The starting design is a nanobody that sits against a largely nonpolar, helical surface of its target, an Asp23 family protein from Actinomycetes with a cell envelope-related function.

Starting design: QLQLVESGGGLVQAGGSMRLSCAASGSLPDYIDGWHRQAPGKQRELVAAIADGGHNYDDSVKGRFTISRDNTKNTVYLQMNSLKVEDTAVYYCARLDLGSGVKFYWGQGTQVTVSS

Target: MTAPDLPTGTDVPTQSYGGEGTAAPDGTTADVVAAAVLAVPGVTGLHGGAFGEVGTYLPGRRVSGVRLGASTQVHVTVAMGSDVLAVAGQVRDTVSTLLGGPVEVVVEDITPTTPR

Modelled complex:
């Protein structure tokens, strides 16, 4: 049994709010969106909103920070020192290109990339 | 530069089947493949996506379409069964580079026309 194969909380540098951190084999549109968002330089995680209200509910799990609908809402945290507007713009453009519809991006928090 | 070339489109009767192919020239270390479509007067929408460990489909095509890929040929496929008139669209292959910069690569598109 190897600890590196499981998202047991030992992967602290990759922050993801909500969910268990393991994508299901029969993934959904929300999973594809989440993977794309987390790949954007400067994004440190998905954020479920101040009250956990932003997410997509799936059988047995939840994708935090992604809400699908007539428009798609994506809530993220961004690395300290990043150009926040540029990061948010790239998230919006990436998801809009992926889905073909309007996208709203909210930056919920700034997270340190280097401890002081 | 990565290039994507679609083939296999054309005219088919409703209820029929068709397979689209997308040959990629070049390689990326980490990516998501997808098929998108754009019907007349509509925005481009995601039809199916495939990555290592999983795949997803838009609800309108589940059970009828199958995305697959052959990594030895660097080729992505969309098998379309039980075609409906509303499946008429230009179909685009896309590859999303999850590496630095998060970039989409698009094919030129192939027309699929489903006649009643």
């Amino acid at each position: 049994m190897t600890a590196p194969d499981l998202p047991t909380g030992t992967d602290v540098p990759t922050q993801s709010y909500g969910g268990e951190g393991t994508a299901a084999p029969d993934g959904t549109t929300a999973d594809v969106v989440a993977a794309a968002v987390l790949a954007v330089p400067g994004v440190t995680g998905l954020h479920g909103g101040a009250f956990g209200e932003v997410g997509t509910y799936l059988p047995g799990r939840r994708v935090s920070g992604v809400r699908l609908g007539a428009s798609t809402q994506v809530h993220v945290t961004v690395a300290m020192g990043s150009d926040v507007l540029a990061v948010a713009g790239q998230v919006r453009d990436t998801v809009s290109t992926l889905l073909g519809g309007p996208v709203e991006v909210v930056v919920e928090d700034i997270t340190p990339t280097t401890p002081r | 530069q990565l290039q994507l070339v679609e083939s296999g489109g054309g005219l088919v009767q409703a209820g029929g089947s068709m397979r689209l192919s997308c040959a990629a020239s070049g390689s990326l270390p980490d990516y998501i493949d997808g098929w998108h479509r754009q019907a007349p007067g509509k925005q481009r929408e995601l039809v199916a996506a495939i990555a290592d460990g999983g795949h997803n489909y838009d609800d309108s095509v589940k059970g009828r379409f199958t995305i697959s890929r052959d990594n030895t040929k660097n080729t992505v496929y969309l098998q379309m069964n039980s075609l409906k008139v509303e499946d008429t669209a230009v179909y685009y292959c896309a590859r999303l580079d999850l590496g630095s910069g998060v970039k989409f690569y698009w094919g030129q598109g192939t027309q699929v026309t489903v006649s009643s």

Residues are numbered sequentially along each chain, without an antibody numbering scheme. Most of the interface comes from the binder's CDR3 loop: Leu98 rests on target Ala39, Val102 meets target Ala39 and Val40, and Phe104 lies against target Thr97 and Leu98. Binder Gly101 adds a backbone hydrogen bond to target Gln90, while Asn56 in CDR2 touches target Val32. All structures and effects on binding here are computed, not measured, and may be mistaken. Each variant is built from and compared with the template, the best design up to that point.

## Variant 1: G53F/V102Y

G53F/V102Y is predicted to bind far worse than the starting design. Gly53 in CDR2 has no lasting target contact, whereas Val102 in CDR3 sits against target Ala39 and Val40. The variant cannot be placed reliably on the target. Tyrosine may be too large for the valine's site, though losing a flexible glycine could also disturb CDR2.

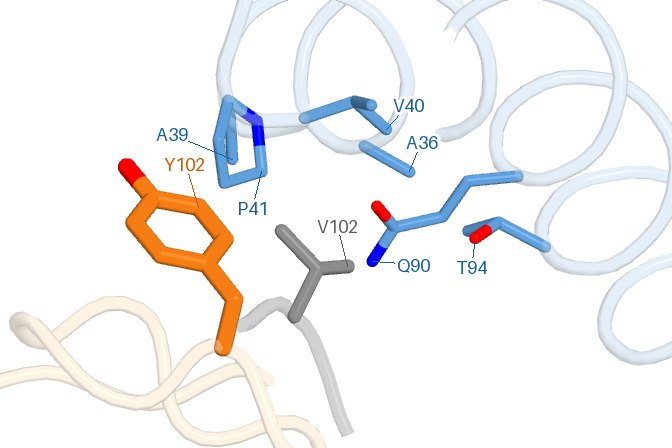
V102Y is shown near target Ala39, Val40 and Gln90, with the old side chain in gray, the new one in orange and target residues in blue. The close-ups each come from a single predicted structure, whose polar contacts are dashed; the text goes by what most predictions agree on, which may be fewer bonds.

## Variant 2: I32L/V102G

With I32L/V102G, the predicted loss is large. Binder Ile32 in CDR1 only grazes target Ala35 in the template, and leucine preserves its nonpolar character. Glycine at 102 removes the side chain that covers target Ala39 and Val40. No dependable binding arrangement emerges, and the two effects cannot be separated.

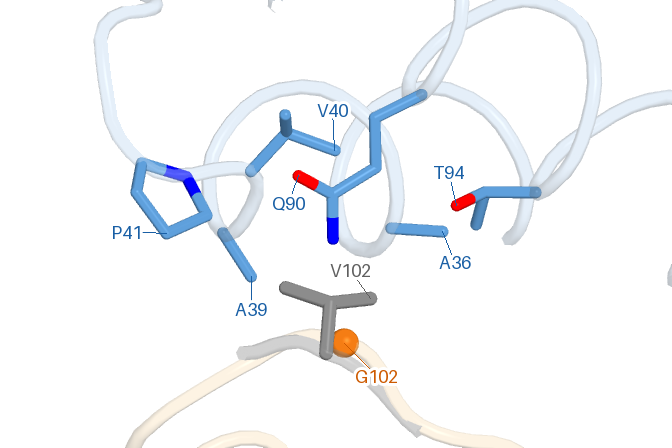
V102G is shown beside target Ala39, Val40 and Pro41.

## Variant 3: G101I/F104N

G101I/F104N is far inferior by the score. Both edits fall in CDR3: one puts a branched side chain on the residue whose backbone bonds to target Gln90, and the other replaces the ring against target Thr97 and Leu98 with a polar amide. Either backbone strain or lost nonpolar contact could explain why the complex becomes uncertain.

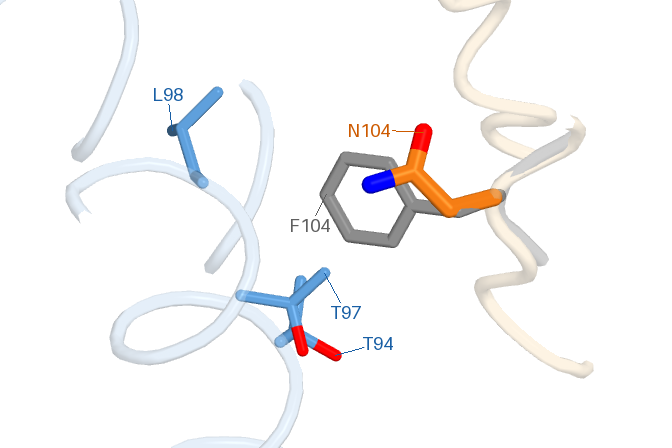
F104N appears with target Thr94, Thr97 and Leu98.

## Variant 4: V102N

The single edit V102N gives a design predicted to bind more weakly. The template's valine lies on target Ala39 and Val40, while the variant has no well-defined placement. Asparagine is close to valine in size but polar, which suggests that this CDR3 position prefers a hydrocarbon side chain.

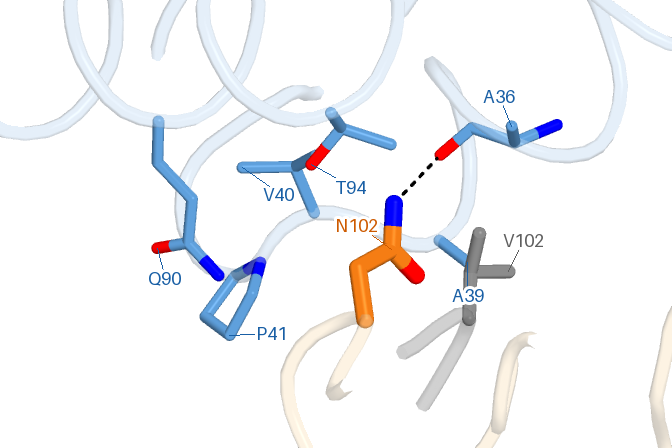
V102N is drawn among target Ala36, Ala39, Val40 and Gln90.

## Variant 5: L96Q/G101E

L96Q/G101E brings a predicted loss. In CDR3, Leu96 brushes target Ala36 and the Gly101 backbone bonds to target Gln90; where their replacements sit is uncertain. An amide and a carboxylate are both costly to withdraw from water, so either may suit this mostly nonpolar surface poorly.

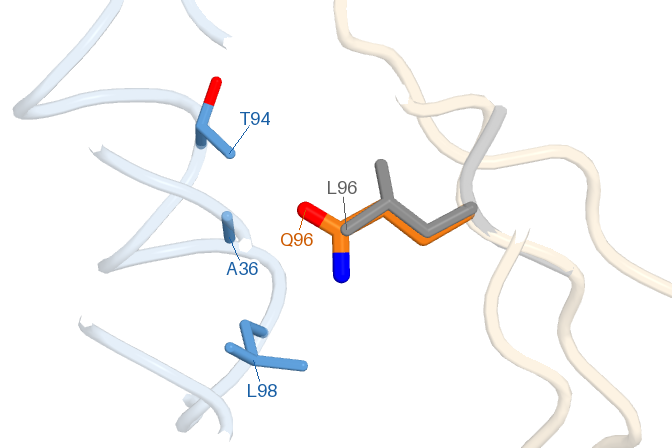
L96Q is shown with target Ala36, Thr94 and Leu98.

## Variant 6: I50Y/G54A

I50Y/G54A is predicted to bind more tightly and becomes the template. Neither CDR2 position contacts the target consistently, before or after. The binder does shift, bringing its framework His36 against target Leu98. The benefit may therefore be indirect, arising from loop shape or orientation, and cannot be assigned to either edit alone.

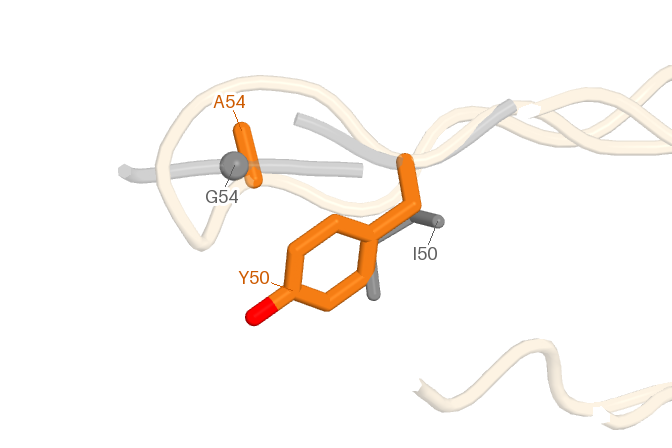
G54A and I50Y are shown with no target residue near enough to draw.

## Variant 7: L96A/F104Y

The L96A/F104Y variant is predicted to bind much more weakly. In the template's CDR3, Leu96 now rests on target Ala36, and Phe104 spans target Thr94, Thr97 and Leu98. Alanine shortens the first side chain, and tyrosine adds a hydroxyl to the second. The variant has no reliable placement, possibly because of a cavity, a poorly accommodated hydroxyl, or both.

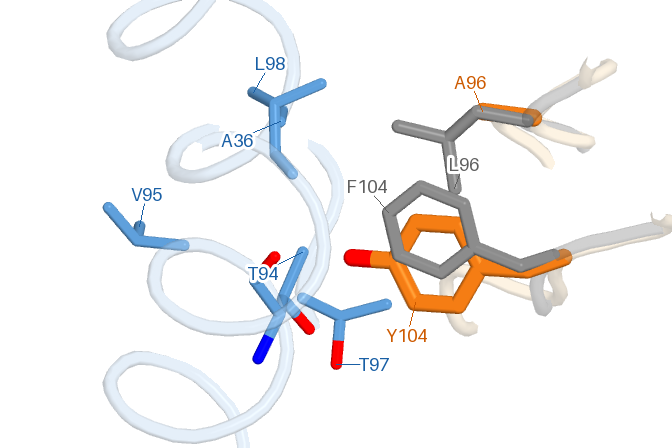
F104Y and L96A appear beside target Ala36, Thr94, Thr97 and Leu98.

## Variant 8: N56A

N56A yields a predicted gain and is carried forward. Asparagine at this CDR2 position lies against target Thr28 and Val32, whereas alanine meets target Thr29 as the binder repositions. A methyl group plausibly lets the loop settle against the helix without the cost of burying an amide.

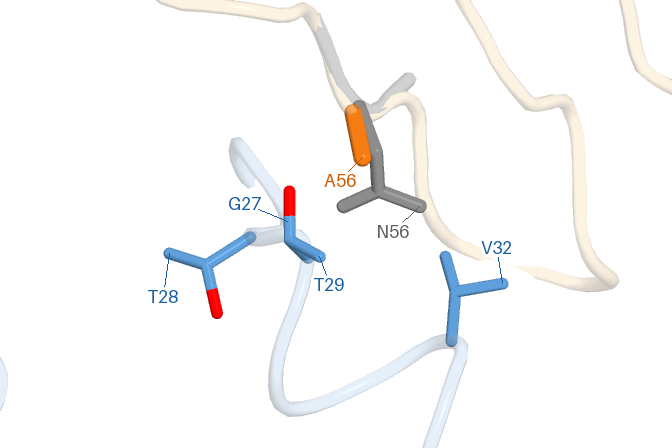
N56A is shown near target Thr28, Thr29 and Val32.

## Variant 9: A56S

A56S leaves predicted binding essentially unchanged. Serine keeps the CDR2 contact with target Thr29 and adds a hydrogen bond to it, with some movement of the binder. That bond may only repay the hydroxyl's lost interactions with water. The template retains alanine.

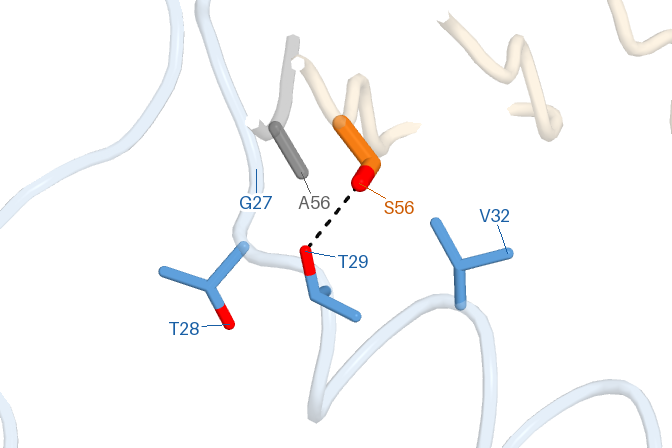
A56S is drawn with target Thr28, Thr29 and Val32.

## Variant 10: S27I

By the score, S27I is about level with the template, and it is not kept. Neither serine nor isoleucine at this CDR1 position engages the target persistently. Although the binder moves, the position seems to lie outside the interface, where added nonpolar surface has nothing to cover.

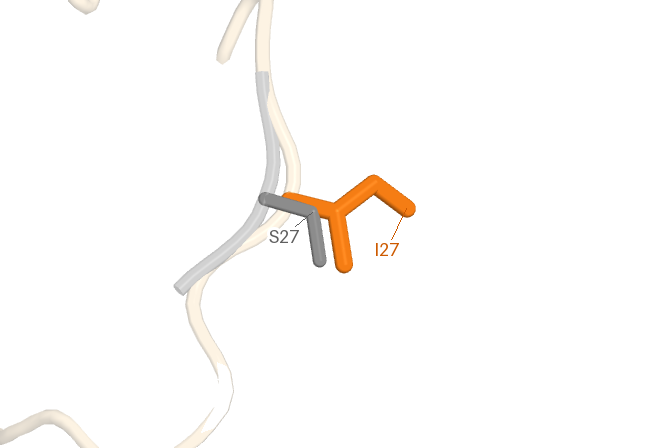
S27I is shown with no target residue within drawing distance.

## Variant 11: Y50I/A56Y

Y50I/A56Y is inferior by the score. In CDR2, the restored Ile50 lacks a stable target contact, as Tyr50 does, and Tyr56 still meets target Thr29 in a shifted complex. The ring may crowd a site that accepts alanine and serine, but the reversal at 50 could also contribute.

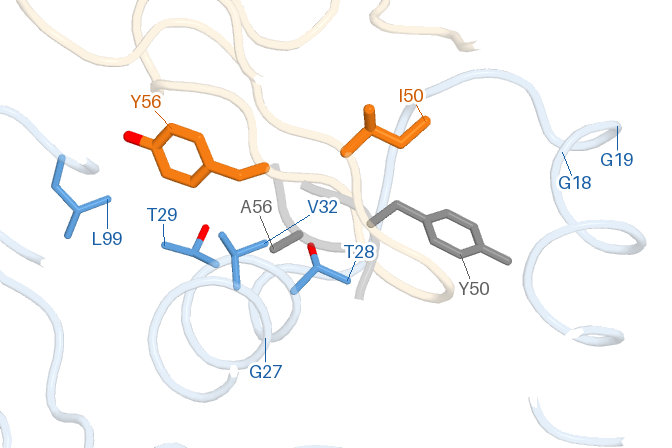
A56Y and Y50I appear with target Thr28, Thr29, Val32 and Leu99.

## Variant 12: L98Y/F104Y

L98Y/F104Y produces a large predicted loss. Binder Leu98 rests on target Ala39 in the template, and Phe104 lies along target Thr94, Thr97 and Leu98. With tyrosine at both CDR3 positions, the binding geometry is unresolved. Extra bulk and polarity may be responsible; F104Y is shared with variant 7, but neither variant isolates it.

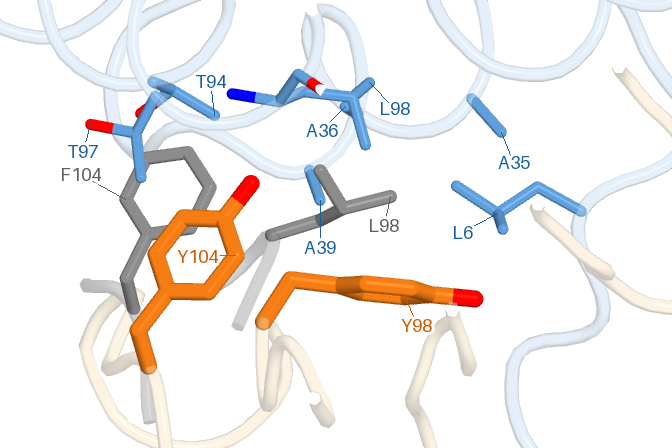
F104Y and L98Y are shown with target Ala35, Ala39, Thr94, Thr97 and Leu98.

## Variant 13: A54S

A54S is predicted to bind about as well as the template, which keeps alanine. Ala54 in CDR2 has no regular partner on the target, while serine lightly brushes target Asp11 and Gly27 after a shift. Such glancing contacts are probably too slight to matter.

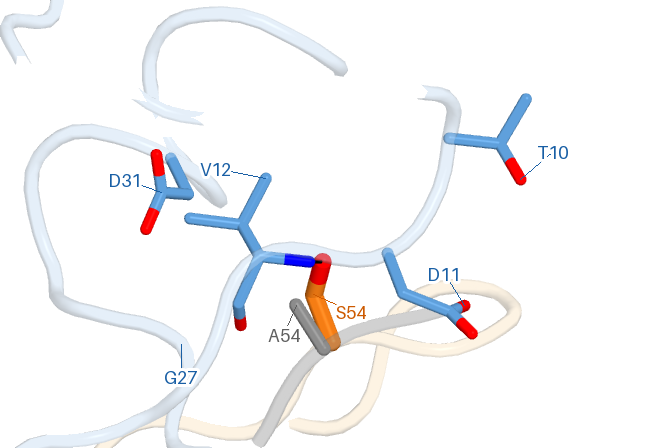
A54S is drawn near target Asp11, Gly27 and Asp31.

## Variant 14: Y50T/F104S

For Y50T/F104S, predicted binding is far worse. Position 50 in CDR2 still has no consistent target contact. In CDR3, serine only skims target Thr97, where phenylalanine covers Thr94, Thr97 and Leu98. The binder moves and its His55 reaches target Ala24, without making up the difference. Losing the ring is a plausible cause, although Y50T may share in the effect.

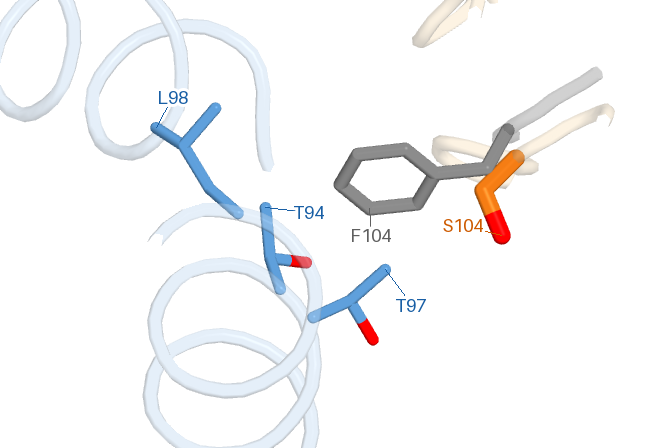
F104S is shown beside target Thr94, Thr97 and Leu98.

## Variant 15: A51Y/G99A

A51Y/G99A is superior by the score, and both edits enter the template. In CDR2, Tyr51 reaches target Ala35, whereas alanine has no sustained contact. In CDR3, position 99 gives up a faint contact with target Ala39 as the binder shifts. A broad ring suits the shallow surface over a helical alanine and may explain the gain, but G99A could also help by stiffening its loop.

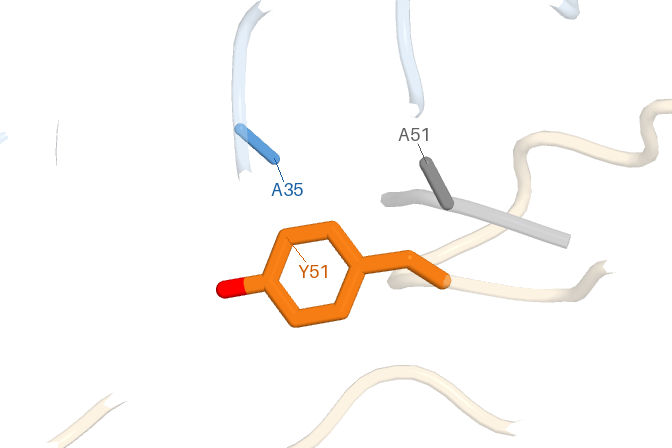
A51Y appears with target Ala35.

## Variant 16: Y57F/L98D

Y57F/L98D is predicted to bind far more weakly. Tyr57 in CDR2 only grazes target Thr29, while binder Leu98 in CDR3 now covers target Ala35 and Ala39. No trustworthy complex is obtained for the variant. Aspartate would bring a charge to methyl groups that cannot compensate for it, though removal of the Tyr57 hydroxyl is not tested separately.

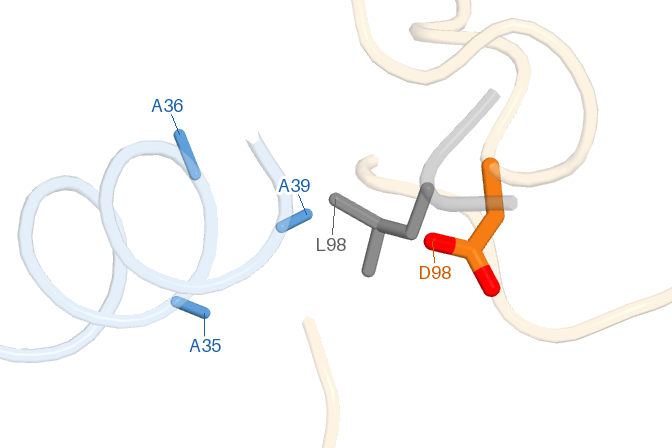
L98D is drawn with target Ala35, Ala36 and Ala39.

## Variant 17: I32F/G101I

The pair I32F/G101I is markedly inferior by the score. Binder Ile32 in CDR1 lies against target Val32 and Ala36; phenylalanine keeps the first but exchanges the second for target Leu98. In CDR3, Ile101 loses glycine's light contacts with target Ala39 and Pro41, and framework Lys62 parts from target Asp26. The added bulk at either site may push the binder into a less favorable orientation.

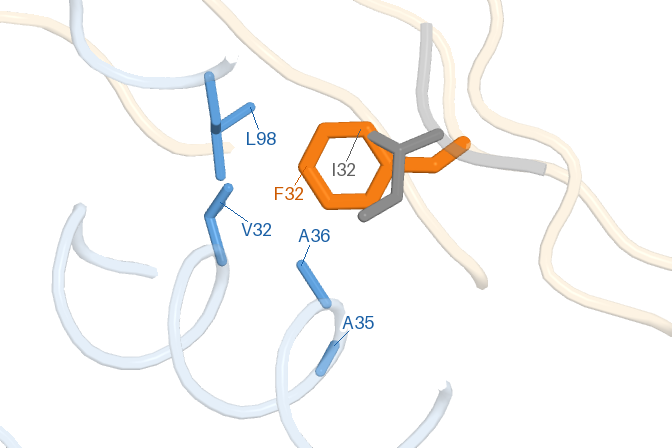
I32F is shown among target Val32, Ala35, Ala36 and Leu98.

## Variant 18: L98W/F104L

L98W/F104L incurs a large predicted loss. Tryptophan enlarges the CDR3 side chain over target Ala35 and Ala39, while leucine replaces the flat ring along target Thr94, Thr97 and Leu98. Both replacements are hydrophobic, yet the binder's position becomes uncertain, suggesting that shape matters at one or both sites.

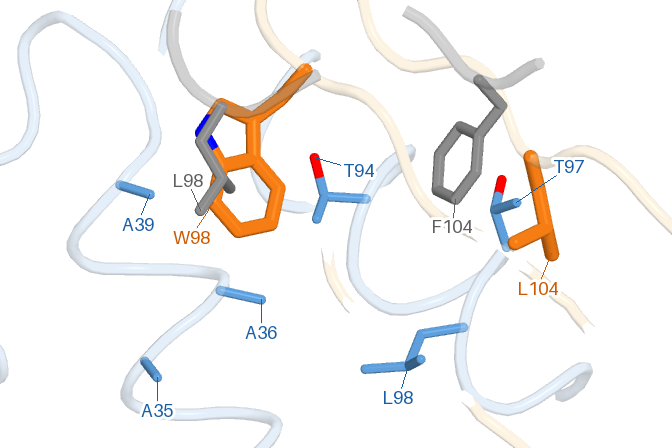
L98W and F104L appear with target Ala35, Ala39, Thr94, Thr97 and Leu98.

## Variant 19: D52F/L98T

D52F/L98T is predicted to bind worse. Neither residue at CDR2 position 52 holds a target contact. In CDR3, threonine keeps leucine's contact with target Ala39 but loses Ala35. As the binder shifts, its Ile32 picks up target Ala35 and its Lys62 leaves target Asp26. The shorter, more polar threonine may cover the helix less well, although an indirect effect of D52F remains possible.

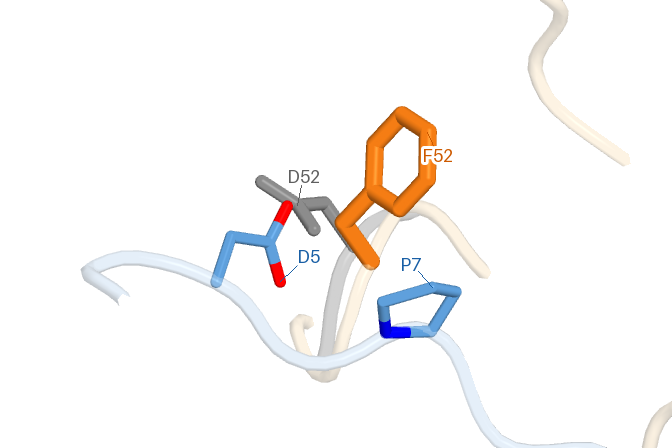
D52F is shown near target Asp5 and Pro7.

## The resulting design and its interface

The best design overall is variant 15, which carries I50Y/A51Y/G54A/N56A/G99A. It is predicted to bind far better than the starting design, and its interface is modelled with confidence.

Final design: QLQLVESGGGLVQAGGSMRLSCAASGSLPDYIDGWHRQAPGKQRELVAAYYDGAHAYDDSVKGRFTISRDNTKNTVYLQMNSLKVEDTAVYYCARLDLASGVKFYWGQGTQVTVSS

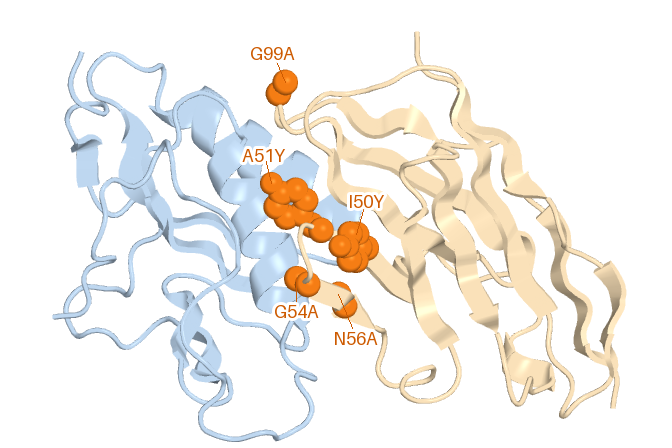
The whole final complex is shown with the target in pale blue, the binder in pale orange and the side chains that differ from the start as orange spheres.

The predictions favor a binder that covers the target's helices with closely fitting nonpolar side chains. CDR3 supplies much of this: Leu96 on target Ala36, Leu98 on target Ala35 and Ala39, Val102 on target Gln90, and Phe104 across target Thr94, Thr97 and Leu98. Binder Ile32 extends the patch over target Val32 and Ala36, with binder Ala49 also meeting Val32. From the framework, His36 and Leu46 touch target Leu98 and Leu99, respectively. Hydrogen bonds join the binder's His55 backbone to target Thr28 and its Lys62 to the backbone of target Asp26.

In CDR2, the predictions favor a small residue at 56, alanine or serine, facing target Thr29. They also favor Tyr51 over target Ala35 together with Ala99 in CDR3, and Tyr50 together with Ala54, where serine serves about equally well.

They disfavor a polar amide at binder position 102. Paired edits, which leave individual effects uncertain, also argue against polarity, charge or altered size at binder positions 96, 98 and 104, against much larger or smaller residues at 102, and against replacing Gly101 with a bulky or charged residue.